Side-chain swaps in a minibinder against an actinomycete nitroreductase

Target, a nitroreductase from Actinomycetes: MFRAPIPLYRWHLGWLLGGRMLLLTHTGRTSGLSRQVVLEVTGRDPRTGAYHLASGFGPGAQWYRNIQHTPRVTIQVGRRRMAAVARPLGPEESGRLMAVYALRHPRLARGLMRMCGLKTDGSAEDYHRIGRDHIPFVRVLPDQGPVSR

Starting binder: EDEDEEEDELLDEFMREFRRFARAAKRLKRERGPDDDGRDAFEEAFFRLRLAFAKLRKKDPDLAILAFWFFMQFMDYFYNNDGDDDDDFFFFFR

Here is the predicted structure of the unmutated complex.
Amino acid sequence: MFRAPIPLYRWHLGWLLGGRMLLLTHTGRTSGLSRQVVLEVTGRDPRTGAYHLASGFGPGAQWYRNIQHTPRVTIQVGRRRMAAVARPLGPEESGRLMAVYALRHPRLARGLMRMCGLKTDGSAEDYHRIGRDHIPFVRVLPDQGPVSR
Amino acid sequence: EDEDEEEDELLDEFMREFRRFARAAKRLKRERGPDDDGRDAFEEAFFRLRLAFAKLRKKDPDLAILAFWFFMQFMDYFYNNDGDDDDDFFFFFR
Repeated sequence: MFRAPIPLYRWHLGWLLGGRMLLLTHTGRTSGLSRQVVLEVTGRDPRTGAYHLASGFGPGAQWYRNIQHTPRVTIQVGRRRMAAVARPLGPEESGRLMAVYALRHPRLARGLMRMCGLKTDGSAEDYHRIGRDHIPFVRVLPDQGPVSR
Repeated sequence: EDEDEEEDELLDEFMREFRRFARAAKRLKRERGPDDDGRDAFEEAFFRLRLAFAKLRKKDPDLAILAFWFFMQFMDYFYNNDGDDDDDFFFFFR
């Protein structure tokens, strides 16, 4: 078990309360241990309540690999903690979502490209290629309480 | 425009300090000697990274959220590795 400094842990909790971040609890594919990562919510599907998350470091990110082995996860957004199912999206849907993200948030998309070391001409077609080839997306669907309330 | 250039410069500074931090963390994890100069270098790199982050956050809070997310991806990769070599993370940077 590693021991991260306590200030590091508390550094990210305030960001979670802003609603733009999601705490994903996922299961290590080899160890079986519970792991946590803070991810940006890139979008929502209002029809289903699903959250869209991007693996900006590509398919090698540990959380991305882990959810493919164990799709049942827990998420926390703000003060709400929910069981959910994570499903990786295919290349074409990832490309579409990357292009939508870049259309809605062109400055953030440019910053993401700079941080990831990816060059782009800024067009929707090129962002589609980037999501298709380099940045896979994941849909996280919270369990819907089937009981009437 | 001029704000775009300043934001790009601050993000580039953050990325330089992040890479320094990542190297210090990797060295510390590999060496087994946490009571030596490796721990001090790691703590200094982390302090510098937080300083660069604070500058970015003051200028562009939304971009800072993305940079924080970037940092957290590294922490997940680096500390939640279930037996994979962490060198794969750095291929993303080329």

All structures and effects described here were computed by structure prediction, not measured.

Trial 1. D4E/F89Y changed the binder's Asp4, salt-bridged to target Arg110, and Phe89, which rested on target Phe57. Predicted binding stayed about where it was, and the starting design was retained. Glu4 kept the salt bridge, as suits an equally charged residue, while Tyr89 only grazed Phe57.

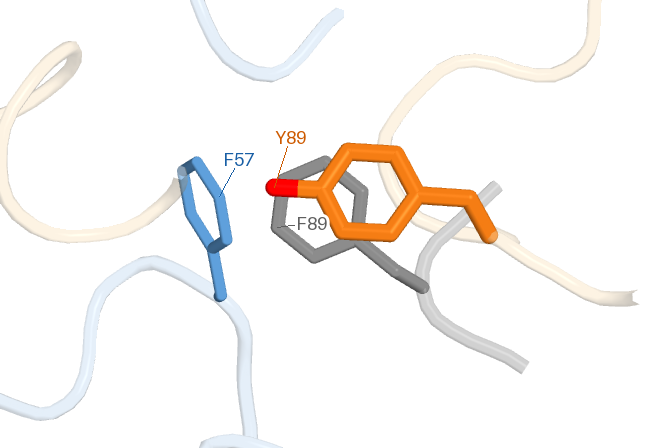
F89Y beside target Phe57, with the old side chain gray, the new one orange and target residues blue. Dashes in these pictures mark polar contacts in a single prediction; the discussion ignores those that don't recur across predictions.

Trial 2. D8F/F68Y/Y79F/F92Y replaced an aspartate paired with target Arg110 and Arg114, and rings touching target Trp11, His12 and Trp15 (position 68), Phe2 (79) and Phe57 (92). Following these swaps, the binder was predicted to bind more tightly and became the best design so far. Phe8 lay against both arginines and Gly111, and Phe79 stayed on Phe2. Tyr68 hydrogen-bonded to His12, and Tyr92 to the Phe57 backbone. Added packing and hydrogen bonds may have outweighed the lost salt bridges, though no swap was tested alone.

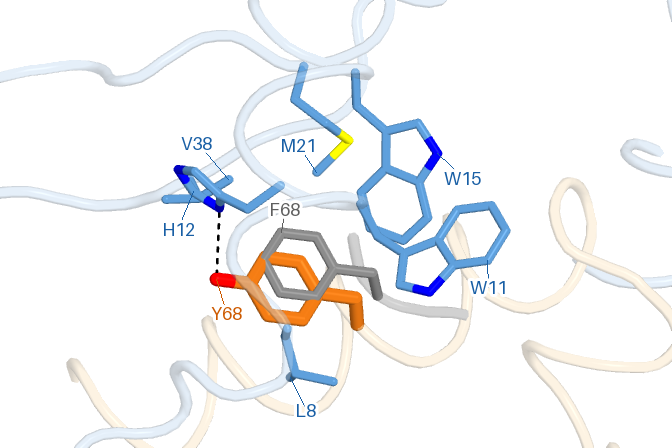
F68Y among target Leu8, Trp11, His12, Trp15, Met21 and Val38.

Trial 3. E43R/L66V/W69N altered Glu43, which brushed target Met1; Leu66, against target Leu108, Gly111, Leu112 and Met115; and Trp69, against target Leu39, Gly56, Phe57 and Leu112. The prediction was a gain in affinity, and all three swaps were carried forward. Arg43 made no lasting contact, Val66 kept the leucine and methionine partners, and Asn69 hydrogen-bonded to the target's Glu40 backbone. A small polar group may suit that strand better than a bulky ring.

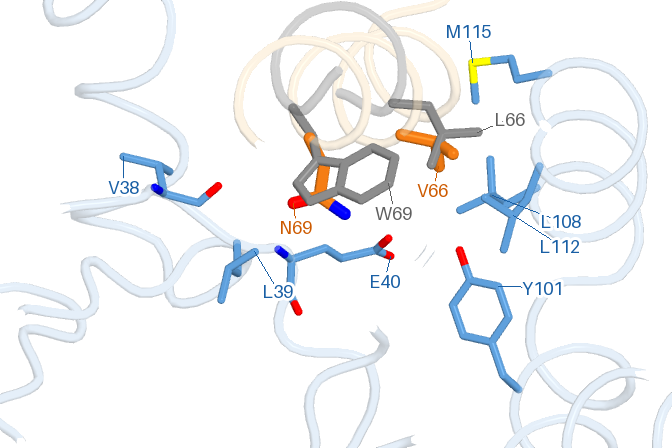
W69N and L66V near target Leu39, Glu40, Leu108, Leu112 and Met115.

Trial 4. R50S/R57A/M72L/F79H replaced binder residues lying against target Trp11, Trp15, Val38 and Phe2, respectively. The set greatly weakened modelled binding and was dropped. Ser50 and Ala57 no longer reached the tryptophans, Leu72 scarcely met Val38, and His79 left Phe2. Losing several hydrophobic contacts at once probably explained the result.

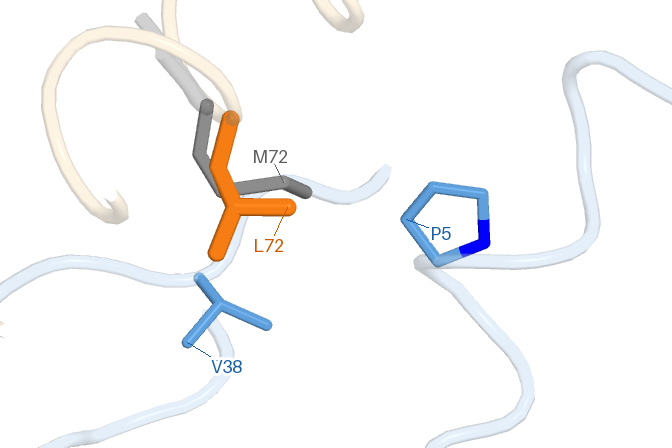
M72L near target Pro5 and Val38.

Trial 5. L11Y/D82V changed Leu11, against target Gly111 and Met115, and Asp82, which hydrogen-bonded to the target's Arg29–Ser31 loop and paired with its Arg35. The pair appeared detrimental to predicted binding and was not kept. Tyr11 hydrogen-bonded to the Gly111 backbone but lost Met115, while Val82 disengaged altogether. Valine cannot accept side-chain hydrogen bonds or balance an arginine, a likely part of the cost.

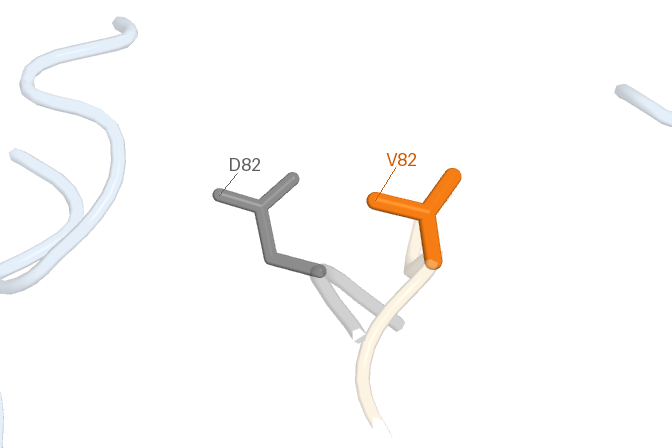
D82V, with the old binder laid onto the new pose and no target residue close enough to draw.

Trial 6. F74W/D76V/F79H involved Phe74 and Phe79, on target Phe57 and Phe2, and Asp76, hydrogen-bonded to target His26 and the backbone of Gln62 and Trp63. The computed result was a large loss, and the swaps were discarded. The binder moved on the target, and Trp74 and His79 made little or no contact. Val76 lay along target Gln36–Val38 without hydrogen bonds, suggesting that a polar anchor had been lost.

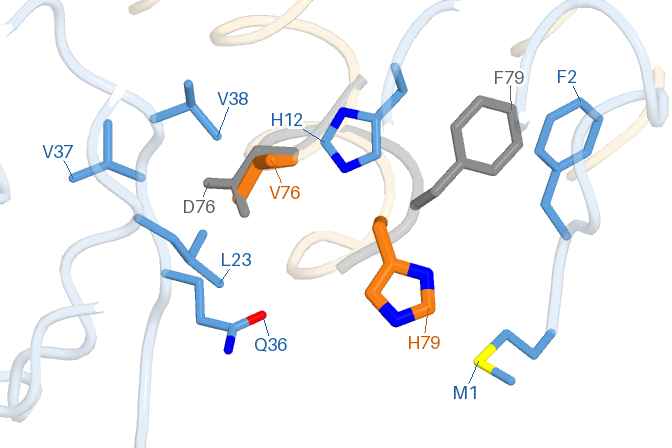
D76V and F79H near target Met1, Phe2 and Gln36–Val38, with the old binder laid onto the new pose.

Trial 7. F8R/L63I replaced Phe8, against target Arg110, Gly111 and Arg114, and Leu63, against target Leu108. Predicted binding got worse, so the best design so far stood. Ile63 preserved its contact, but Arg8 placed a positive charge beside Arg114, and binder Glu7 lost its salt bridge to Arg110. Repulsion from this arginine-rich helix was a plausible cause.

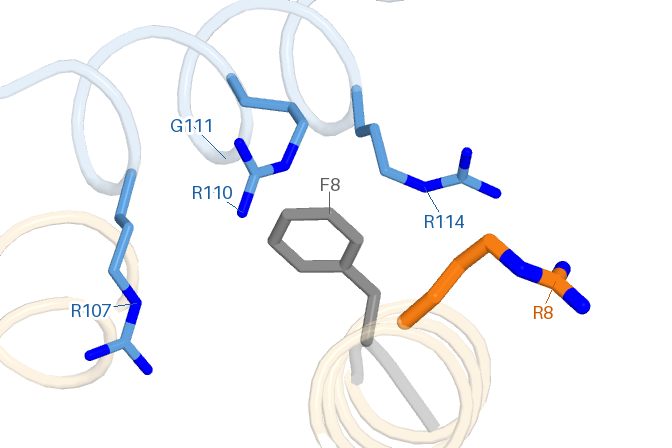
F8R facing target Arg107, Arg110, Gly111 and Arg114.

Trial 8. E1P/Q73R/F89L changed Glu1 and Phe89, neither then in steady contact, and Gln73, which touched target Leu39 and Phe57 and hydrogen-bonded to Trp63 and the Ala54 and Gly56 backbone. With these swaps, the binder was expected to bind far less tightly and was set aside. Pro1 and Leu89 stayed clear of the target, and Arg73 retained only Phe57. Arginine was probably too long for this site, and it cannot accept a hydrogen bond from tryptophan.

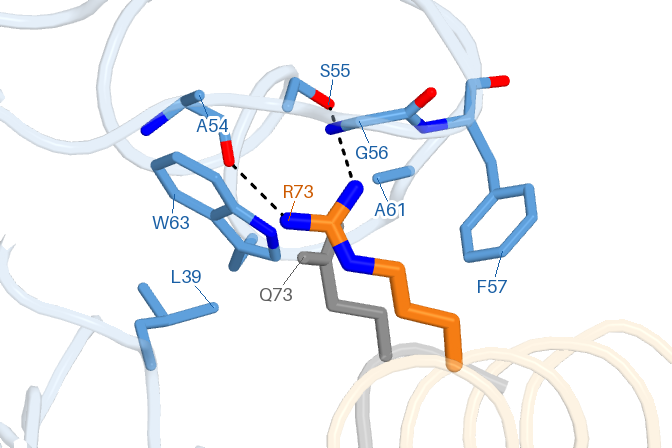
Q73R beside target Leu39, Ala54–Phe57 and Trp63.

Trial 9. D12S/K29L/Y77R replaced Asp12, salt-bridged to target Arg114; Lys29, away from the interface; and Tyr77, on target Phe57. The model pointed to a loss in affinity, and none was kept. Ser12 hardly reached Arg114, Leu29 remained out of contact, and Arg77 merely skimmed target Gly60 and Gln62. The missing charge pair and ring contact could each have contributed.

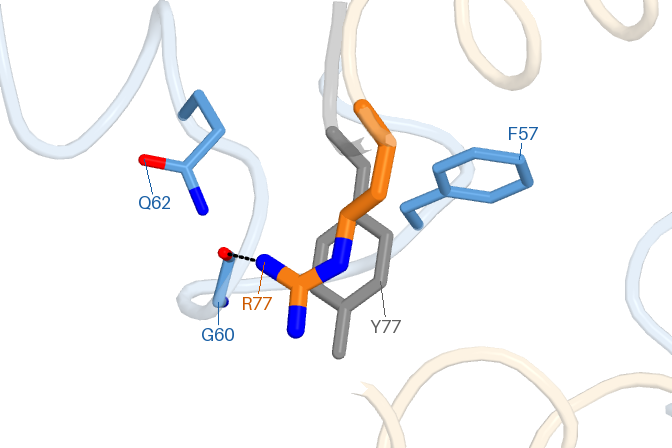
Y77R near target Phe57, Gly60 and Gln62.

Trial 10. L11E/F70M/R94Q altered Leu11, against target Gly111 and Met115; Phe70, against target Phe57 and Met115; and the noncontacting Arg94. The combination weakened predicted binding and was dropped. Glu11 paired with target Arg114, Met70 additionally reached target Gly56, Leu112 and Cys116, and Gln94 stayed free. However, the binder settled differently, and its Glu7 and Phe8 lost target Arg110. As with Tyr11, giving up Met115 may have mattered.

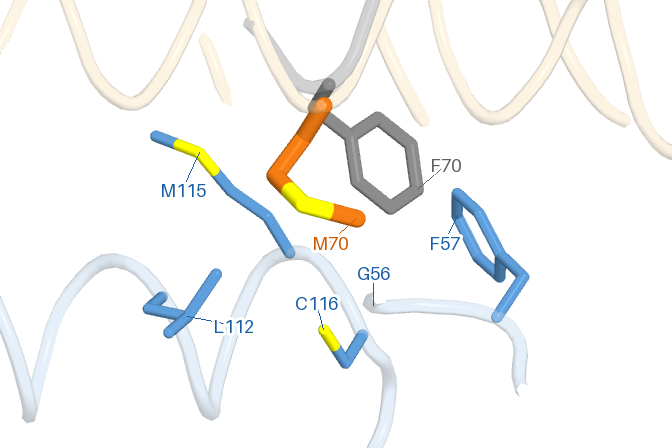
F70M among target Gly56, Phe57, Leu112, Met115 and Cys116.

Trial 11. Y68V/D82E changed Tyr68, which lay among target Trp11, His12, Trp15, Met21 and Val38 and hydrogen-bonded to His12 and the Leu8 backbone, and Asp82, bound to the target's Arg29–Ser31 loop and Arg35. The pair appeared inconsequential for modelled binding and was not adopted. Glu82 held both the loop and the salt bridge, probably because the carboxylate survived. Val68 kept only His12 and Trp15, so the tyrosine seemed dispensable, perhaps because nearby binder residues gained contacts.

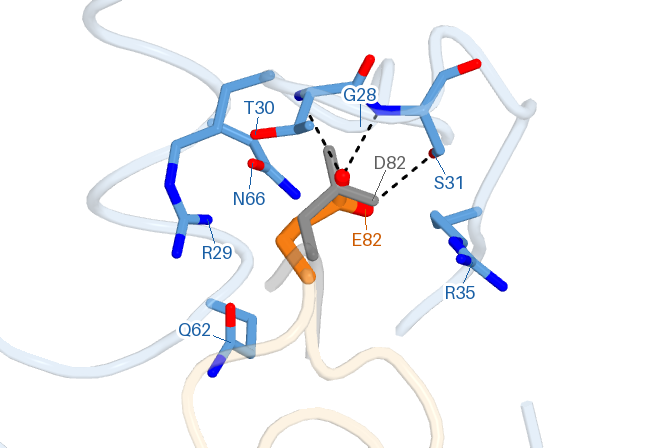
D82E beside target Gly28–Ser31 and Arg35.

Trial 12. I65V/D76Y/D82T replaced Ile65, against target Trp15, Arg20 and Glu40, together with the aspartates bonded to target His26 and Arg35. The predicted effect was a large loss, and the design was discarded. The binder was displaced: Val65 met target Trp15 and Leu108, Tyr76 hydrogen-bonded to target His12 instead, and Thr82 scarcely reached Arg35. Removing both carboxylates probably undid the polar anchoring.

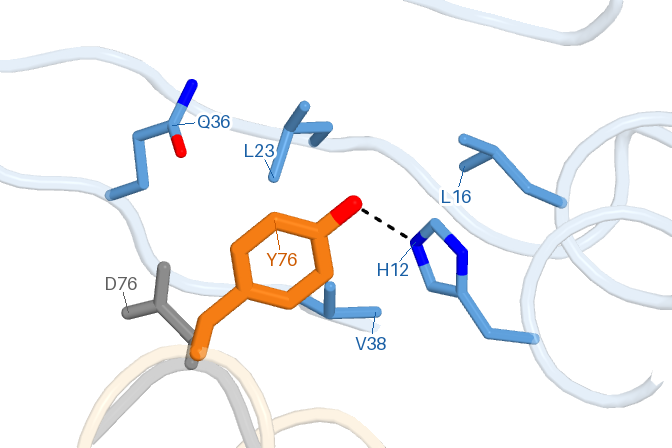
D76Y near target His12, Leu23, Gln36 and Val38, with the old binder laid onto the new pose.

Trial 13. E1D/D2E/I65L exchanged two noncontacting acids and changed Ile65, against target Trp15, Arg20 and Glu40. Computed binding was essentially unchanged, and the best design so far remained. The acids stayed free, while Leu65 kept the same partners and added target Met21. This position apparently tolerated a differently branched side chain.

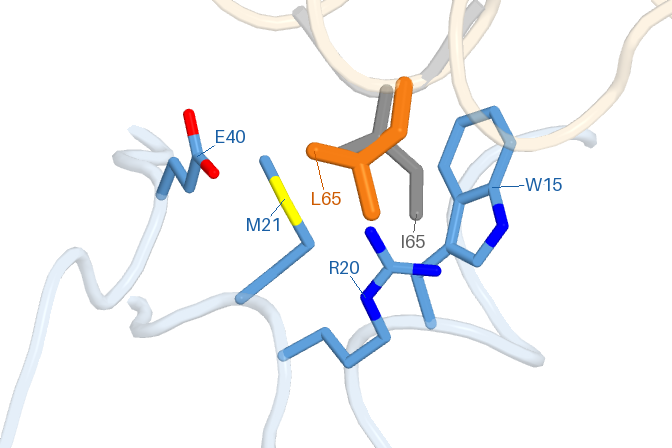
I65L among target Trp15, Arg20, Met21 and Glu40.

Trial 14. R27K/D76L changed Arg27, outside the interface, and Asp76, hydrogen-bonded to target His26 and the Gln62 and Trp63 backbone. Afterward, the binder was predicted to bind much less tightly, and the swaps were dropped. Leu76 touched target Val37 and Val38 without hydrogen bonding, and the binder again sat differently. Because Lys27 was a conservative swap with no contact, this most directly implicated the loss of Asp76.

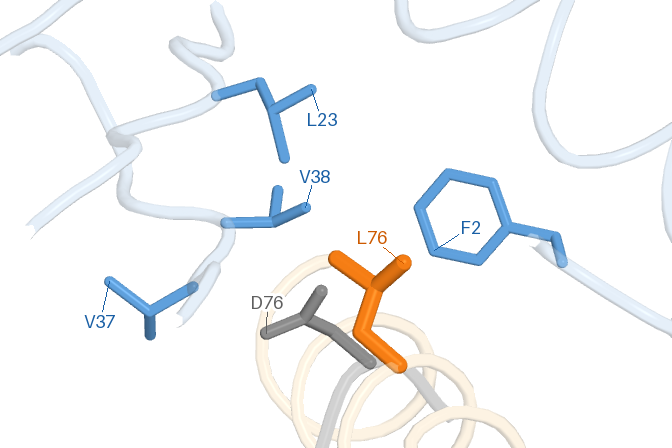
D76L near target Phe2, Leu23, Val37 and Val38, with the old binder laid onto the new pose.

Trial 15. M72S/Q73E replaced Met72, against target Val38, and Gln73, hydrogen-bonded to target Ala54, Gly56 and Trp63. The prediction indicated a gain in affinity, making this the best design so far. Ser72 added a hydrogen bond to the Val38 backbone, which neither methionine nor leucine had made. Glu73 lost Ala54 but kept Gly56 and Trp63, probably fitting because it matches glutamine in size and accepts hydrogen bonds. Their separate contributions were unresolved.

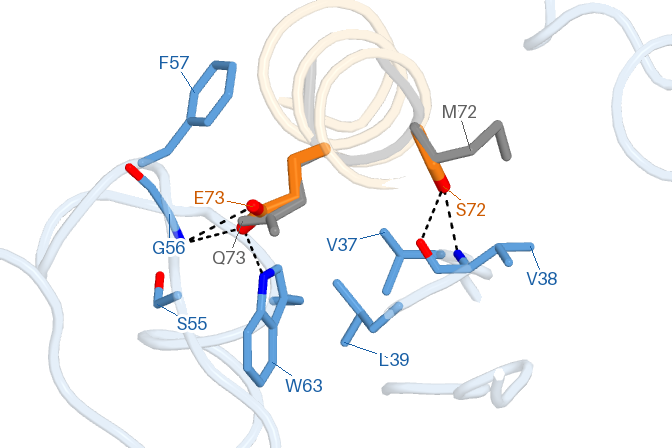
Q73E and M72S beside target Val37–Leu39, Ser55–Phe57 and Trp63.

Trial 16. I65G/D82E/F89Y changed Ile65, against target Trp15, Arg20, Met21 and Glu40; Asp82, on the target's Arg29–Ser31 loop and Arg35; and Phe89, on target Phe57. The set left predicted binding about as it was and was not adopted. Gly65 gave up nearly all contact, Glu82 again held the loop, and Tyr89 hydrogen-bonded to the target's Phe57 and Gly60 backbone. Either position 65 contributed little or the new bonds compensated.

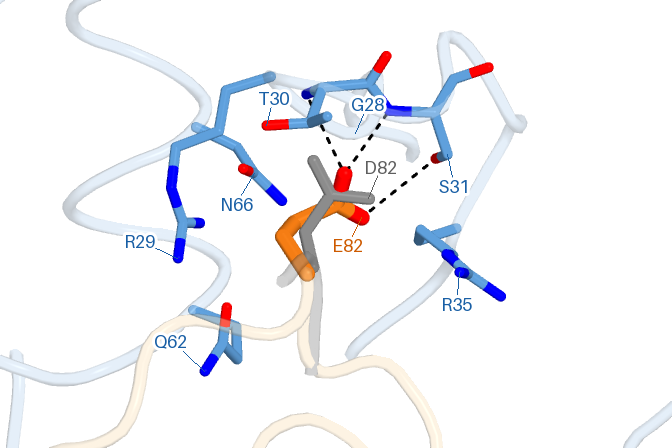
D82E near target Gly28–Ser31, Arg35 and Gln62.

The best design overall came from trial 15 and carried D8F/E43R/L66V/F68Y/W69N/M72S/Q73E/Y79F/F92Y. Its interface was confidently modelled, and its predicted binding was far better than that of the start.

Final binder: EDEDEEEFELLDEFMREFRRFARAAKRLKRERGPDDDGRDAFREAFFRLRLAFAKLRKKDPDLAIVAYNFFSEFMDYFFNNDGDDDDDFFFYFR

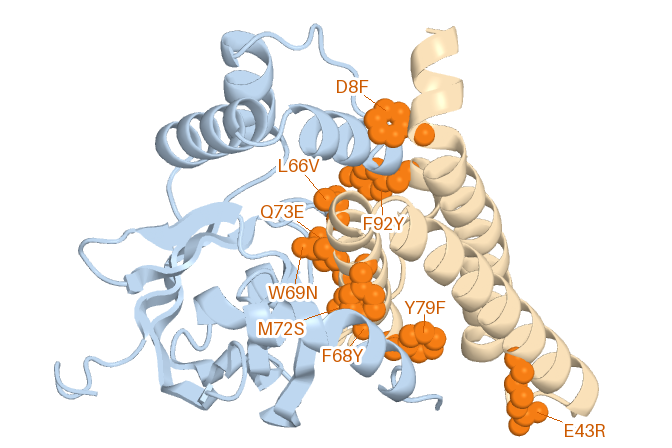
The final complex, with the target pale blue, the binder pale orange and side chains that differ from the start as orange spheres.

The predictions favored a polar core on the binder's third helix and following loop. Asp76, facing target His26 and the Trp63 backbone, had the strongest support, since every replacement came with a large predicted loss. Position 82 suited aspartate or glutamate for the target's Arg29–Ser31 loop and Arg35, and position 73 suited glutamate or glutamine for target Gly56 and Trp63. Small polar residues at 69 and 72, bonding to the target's Val38–Glu40 backbone, accompanied predicted gains.

Around this core, the predictions favored Phe8 and nearby acids against the target's arginine-rich helix, Leu11 on target Met115, and aromatic rings on target Phe2 and Phe57. Binder positions 65 and 68 were more forgiving. They disfavored designs with uncharged residues at 76 or 82, arginine at 8, 73 or 77, histidine at 79, or shortened side chains facing target Trp11 and Trp15, although each of these was tested only alongside other swaps.